# A minibinder for a Parcubacteria response regulatory domain-containing protein

Target: MNSKPLVLIVDDEPEMLDIYGTVLRQAGFDVVLARDGQEGIGVAKKTHPDLILMDIKMPVLDGMDATMKLKSDEATRDIKVVFLTAFGDPEVDKKVAHAYGAIDFVKKGATSLDEFARLVGGYIAKGDVGNAPTPS

Starting binder: SEVYERAKPFLDMIVAKVVYWIQEEGTKAVGPLSTEWLLELMDKLAEKARELFEAGKSPEEISEGLKARARELFAEYVRRKFQ

All structures and binding outcomes here came from computational prediction, not from measurement.

## Helix 2 and its neighbors

We began with Q23I+L39K. The binder's Gln23 had packed against target Gly88 and hydrogen-bonded to Asp93 and the Asp89 backbone, while binder Leu39 touched target Val92 and Lys95. Predicted affinity fell sharply, and no reliable complex emerged. Isoleucine's side chain cannot hydrogen-bond, and lysine might repel Lys95, so either could be responsible.

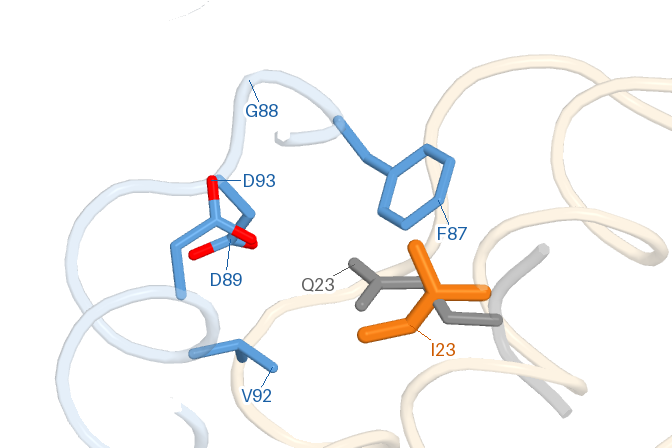
Q23I near target Gly88, Asp89 and Asp93, with the old side chain gray, the new one orange and target residues blue. Dashes in these pictures mark polar contacts in a single prediction; the description keeps to bonds found in a majority of the models.

Next came Y20S. Binder Tyr20 had rested on target Ile56, Met64 and Phe105, with a hydrogen bond to Thr85. The substitution was predicted to weaken binding, leaving the pose uncertain. Serine was probably too small to cover this hydrophobic patch.

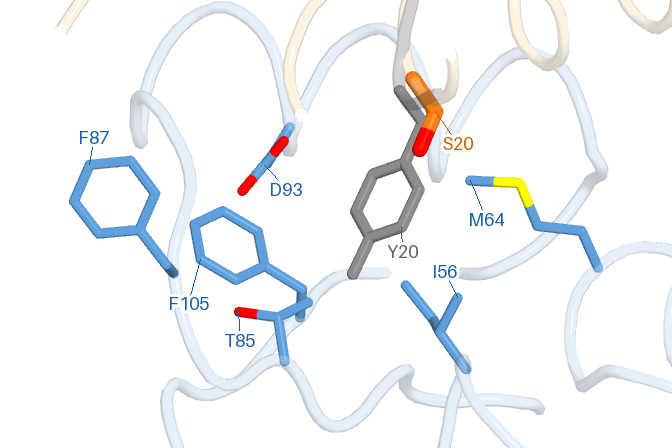
Y20S with target Ile56, Met64, Thr85 and Phe105.

What about Y20F, which removed only the hydroxyl bonded to target Thr85? Predicted affinity held steady, and we kept tyrosine. Phenylalanine retained the packing and also touched target Phe87, suggesting that the ring mattered more than the hydrogen bond.

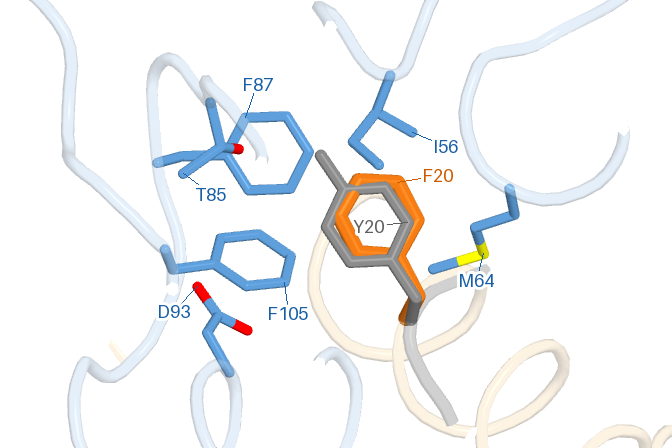
Y20F with target Ile56, Met64, Phe87 and Phe105.

Then we tried P9F+M13W. Binder Pro9 had no steady contact; Met13 lay against target Met68 and Tyr100, with a backbone hydrogen bond to the latter. Predicted affinity dropped steeply, with no trustworthy pose. Tryptophan may have crowded the site, or losing proline may have altered helix 2.

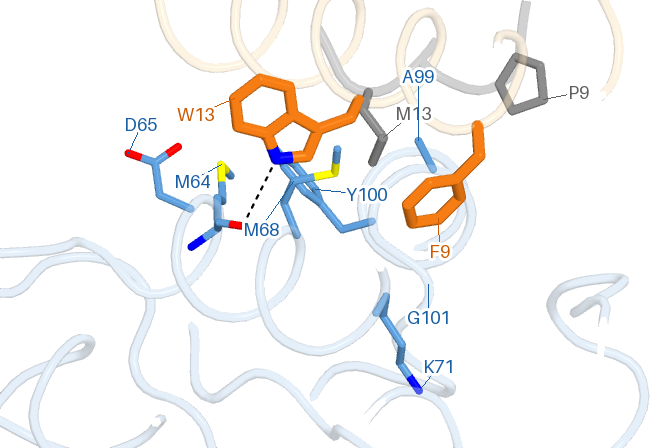
P9F+M13W near target Met68 and Tyr100.

In D12E+L38A, binder Asp12 had grazed target Ala99, and Leu38, on helix 3, had packed against target Val92. The pair was predicted to weaken binding. Glu12 still only brushed Ala99, while Ala38 barely reached Val92. Binder Leu39 picked up target Glu91, but Gln23 lost its hydrogen bonds. Perhaps leucine had braced this region, though the step did not isolate it.

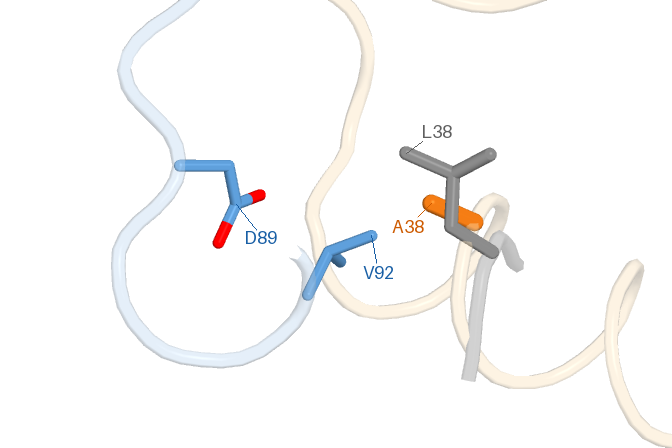
L38A with target Asp89 and Val92.

D12F+K17Y replaced Asp12 again, along with binder Lys17, which had formed salt bridges with target Asp62 and Asp65 and touched Met64. Predicted affinity was about the same, and the starting sequence remained our working design. Yet the pose shifted. Phe12 met target Tyr100, and Tyr17 packed among target residues including Ile56, Met64 and Phe105, while binder Tyr20 left Ile56 and Met64. New packing apparently offset what was lost.

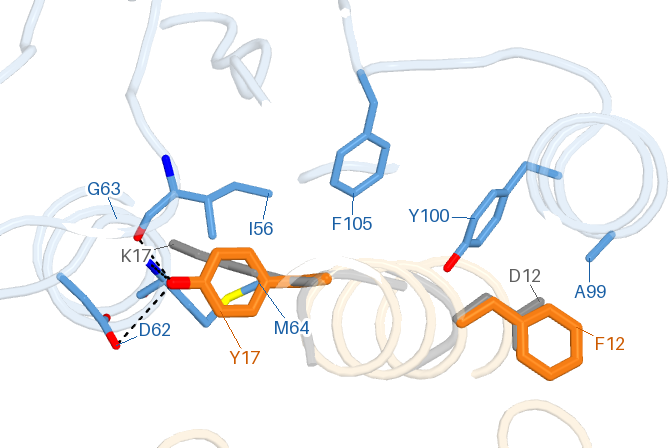
D12F+K17Y near target Ile56, Asp62, Met64 and Tyr100, with the old binder laid onto the new pose.

## Helix 1

E2N changed a binder glutamate with no steady target contact. Predicted affinity hardly moved, and we left the substitution behind. Asparagine made no lasting contact either, which probably explains the indifference.

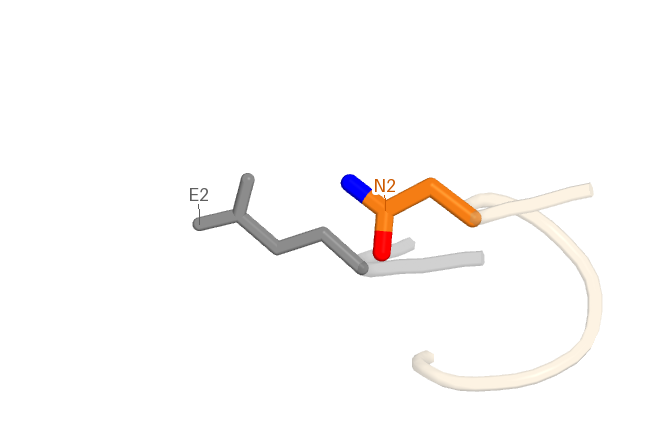
E2N, with no target residue close enough to draw.

## The middle of helix 2

A16T altered the binder alanine lying against target Val96 and Tyr100. It was predicted to weaken binding greatly, and the pose became unreliable. Threonine's branched side chain probably did not fit so close an approach; it also suits helices less well than alanine.

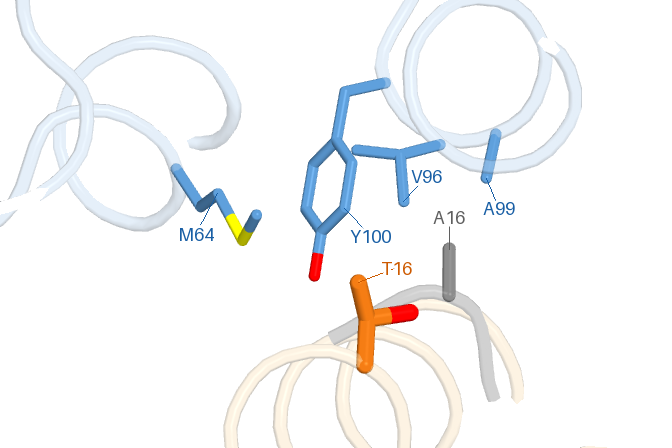
A16T with target Val96 and Tyr100.

D12K+I22R changed binder Asp12, at the fringe near target Ala99, and Ile22, which had no steady contact. Predicted affinity increased, and this became the working design. Lys12 only grazed Ala99 and Arg22 found no partner, but binder Trp21 now packed on target Ile56. Added positive charge might suit the target's acidic residues, although no new salt bridge supported that idea.

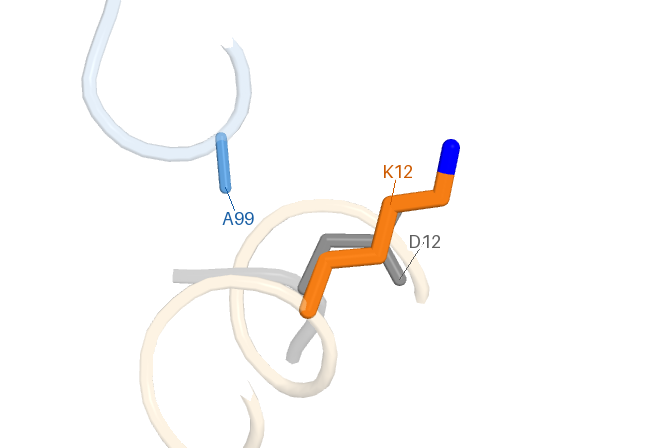
D12K with target Ala99.

From there we tried Q23Y+M42Y. Binder Gln23 had touched target Phe87 and Gly88 while hydrogen-bonding to Asp89 and Asp93; Met42, on helix 3, had leaned on target Lys95. A large decrease in predicted affinity followed, with no dependable pose. Either ring may have been too bulky, and tyrosine could hardly reproduce the bonding of glutamine's amide.

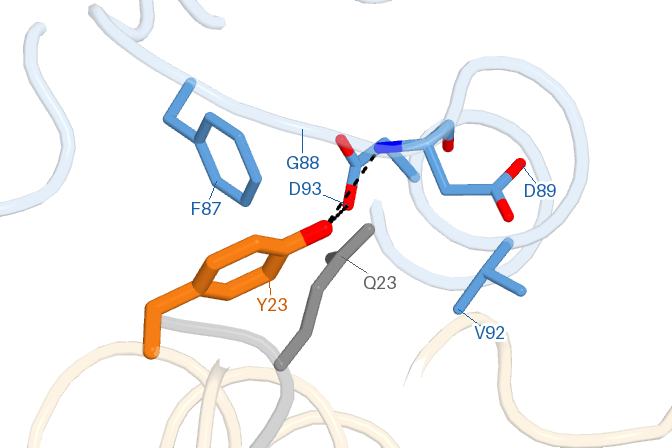
Q23Y near target Phe87, Gly88, Asp89 and Asp93.

## Helices 4 and 3

R69L+V78A changed two residues on binder helix 4, neither in steady contact with the target. The pair was predicted to strengthen binding, and we carried both forward. The new residues also stayed off the interface, while binder Glu24 lost its packing on target Lys57, and binder Thr35 its packing on target Glu91. These contacts did not explain the gain. Leucine and alanine favor helices, so an effect on the fold was possible.

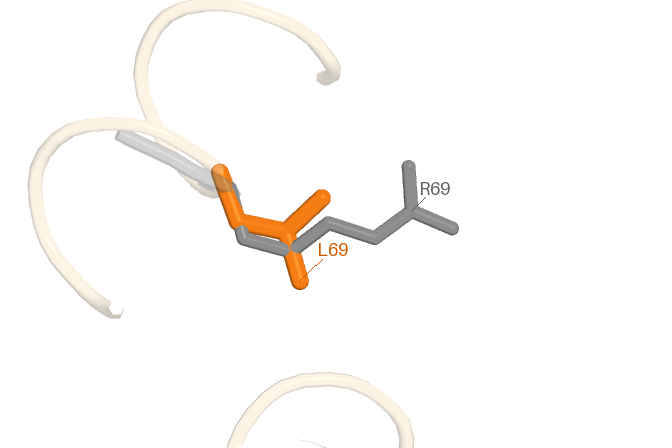
R69L, with no target residue near enough to show.

M42E put an acid where binder Met42 had packed against target Lys95. Predicted affinity decreased sharply, even though Glu42 formed a salt bridge with that lysine and binder Thr35 regained target Glu91. Why? Lysine has a long hydrocarbon stem, and methionine's packing there may have been worth more than a charge pair competing with water.

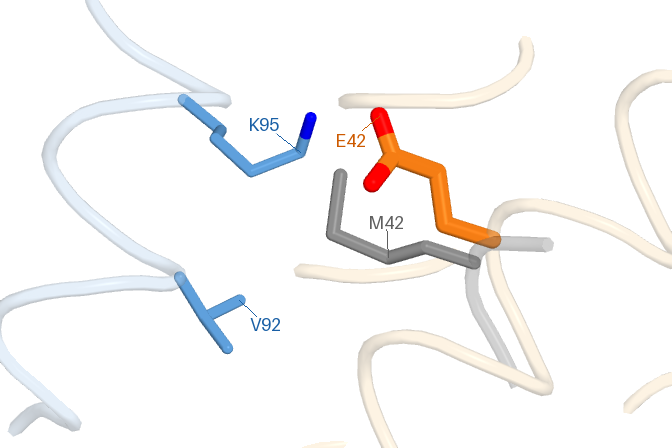
M42E with target Val92 and Lys95.

## Along the contact face of helix 2

With A16Q+E24D we returned to binder Ala16, against target Val96 and Tyr100, and shortened Glu24, which by then barely reached target Lys57. The pair was predicted to weaken binding severely, and no credible pose remained. As with threonine, crowding at position 16 seemed likely, though Asp24 may have contributed.

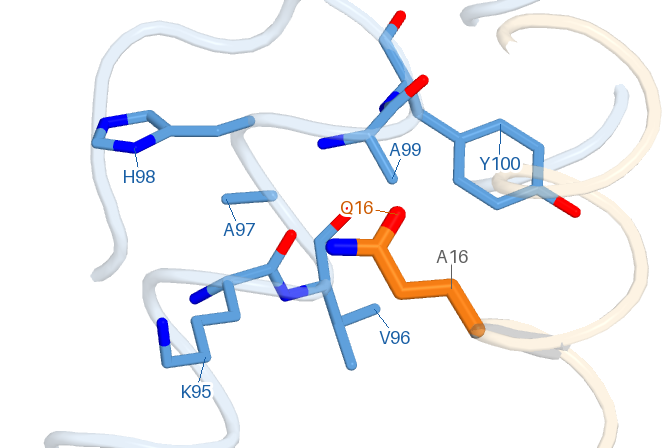
A16Q near target Val96 and Tyr100, with the variant laid onto the earlier design's pose.

Y20W+L38I replaced binder Tyr20, then on target Ile56 and Met64, and Leu38, on target Val92. Predicted affinity plunged, and the complex could not be placed with confidence. Tryptophan may have overfilled a site that accepted phenylalanine, or isoleucine's branching may have disturbed helix 3.

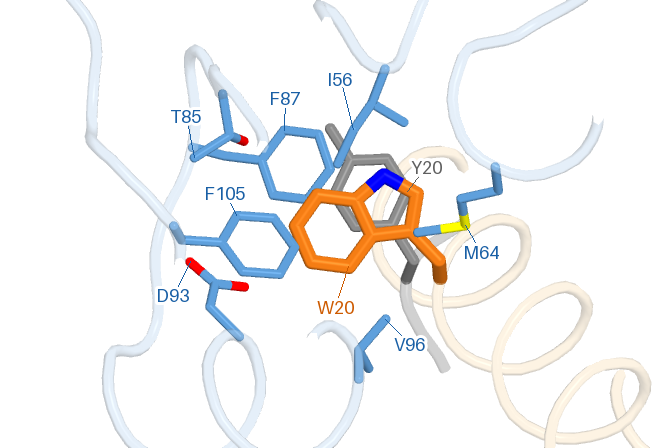
Y20W with target Ile56, Met64 and Phe87.

Q23R+K28A exchanged binder Gln23, still hydrogen-bonded to target Asp89 and Asp93, and Lys28, whose positive charge sat near target Lys57. Binding was predicted to be much weaker. Arg23 made a salt bridge with Asp93 but lost glutamine's hold on Gly88 and the Asp89 backbone; Ala28 had no steady contact. Since removing a like charge should help, arginine was the likelier cause, though it was never tested alone.

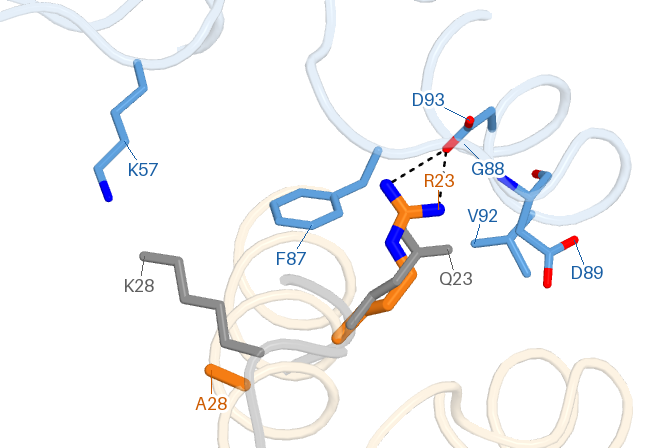
Q23R+K28A with target Lys57, Gly88, Asp89 and Asp93.

## The loop after helix 1

K8S replaced a binder loop lysine that had no steady target contact. Predicted affinity rose, and serine joined the working design. Ser8 made no steady contact itself, but binder Glu5 gained a salt bridge with target Lys95. The altered loop may have positioned helix 1 more favorably.

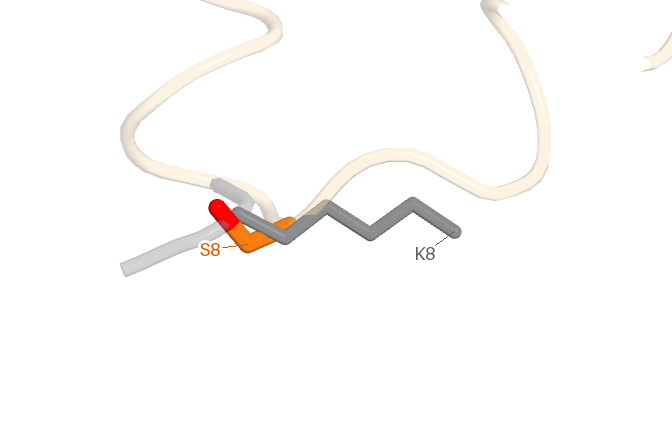
K8S, with no target residue within drawing range.

## What this target wants

The best design combined K8S+D12K+I22R+R69L+V78A. Its modelled interface was confident, and its predicted affinity was far above the starting binder's.

Final binder: SEVYERASPFLKMIVAKVVYWRQEEGTKAVGPLSTEWLLELMDKLAEKARELFEAGKSPEEISEGLKALARELFAEYARRKFQ

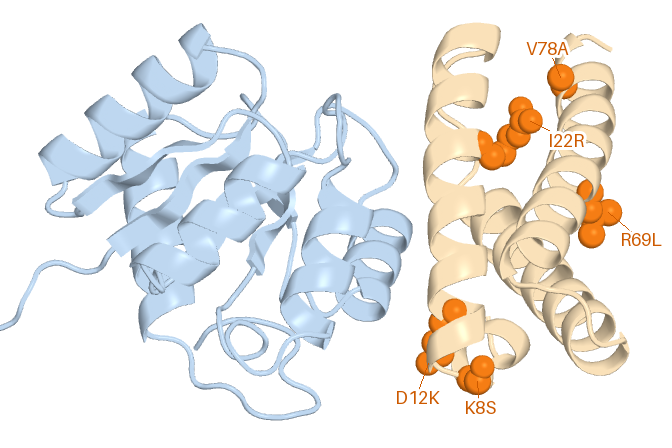
The whole final complex, with the target pale blue, the binder pale orange and side chains that differ from the start as orange spheres.

So what did the predictions favor? On binder helix 2, they favored a small alanine at position 16 against target Val96, and tyrosine or phenylalanine at 20 over target Ile56 and Met64. Binder Met13 and Trp21 extended that hydrophobic face, with Met13 reaching target Met68 and Tyr100.

Polar contacts flanked this face. Binder Gln23 hydrogen-bonded to target Asp89 and Asp93, and every variant replacing it fared much worse, though always with a second substitution. Binder Glu24 paired with target Lys57, and binder Lys17 with target Asp62 and Asp65, although an aromatic alternative at 17 was tolerated alongside D12F. On helix 3, Thr35 hydrogen-bonded to target Asp89, and the predictions favored keeping the hydrophobic Leu38, Leu39 and Met42 along target Val92 and Lys95.

They argued against enlarging position 16, shrinking position 20, or trading the packing at 42 for a salt bridge. The predicted gains all came from keeping the central residues and changing ones at the rim or away from the target.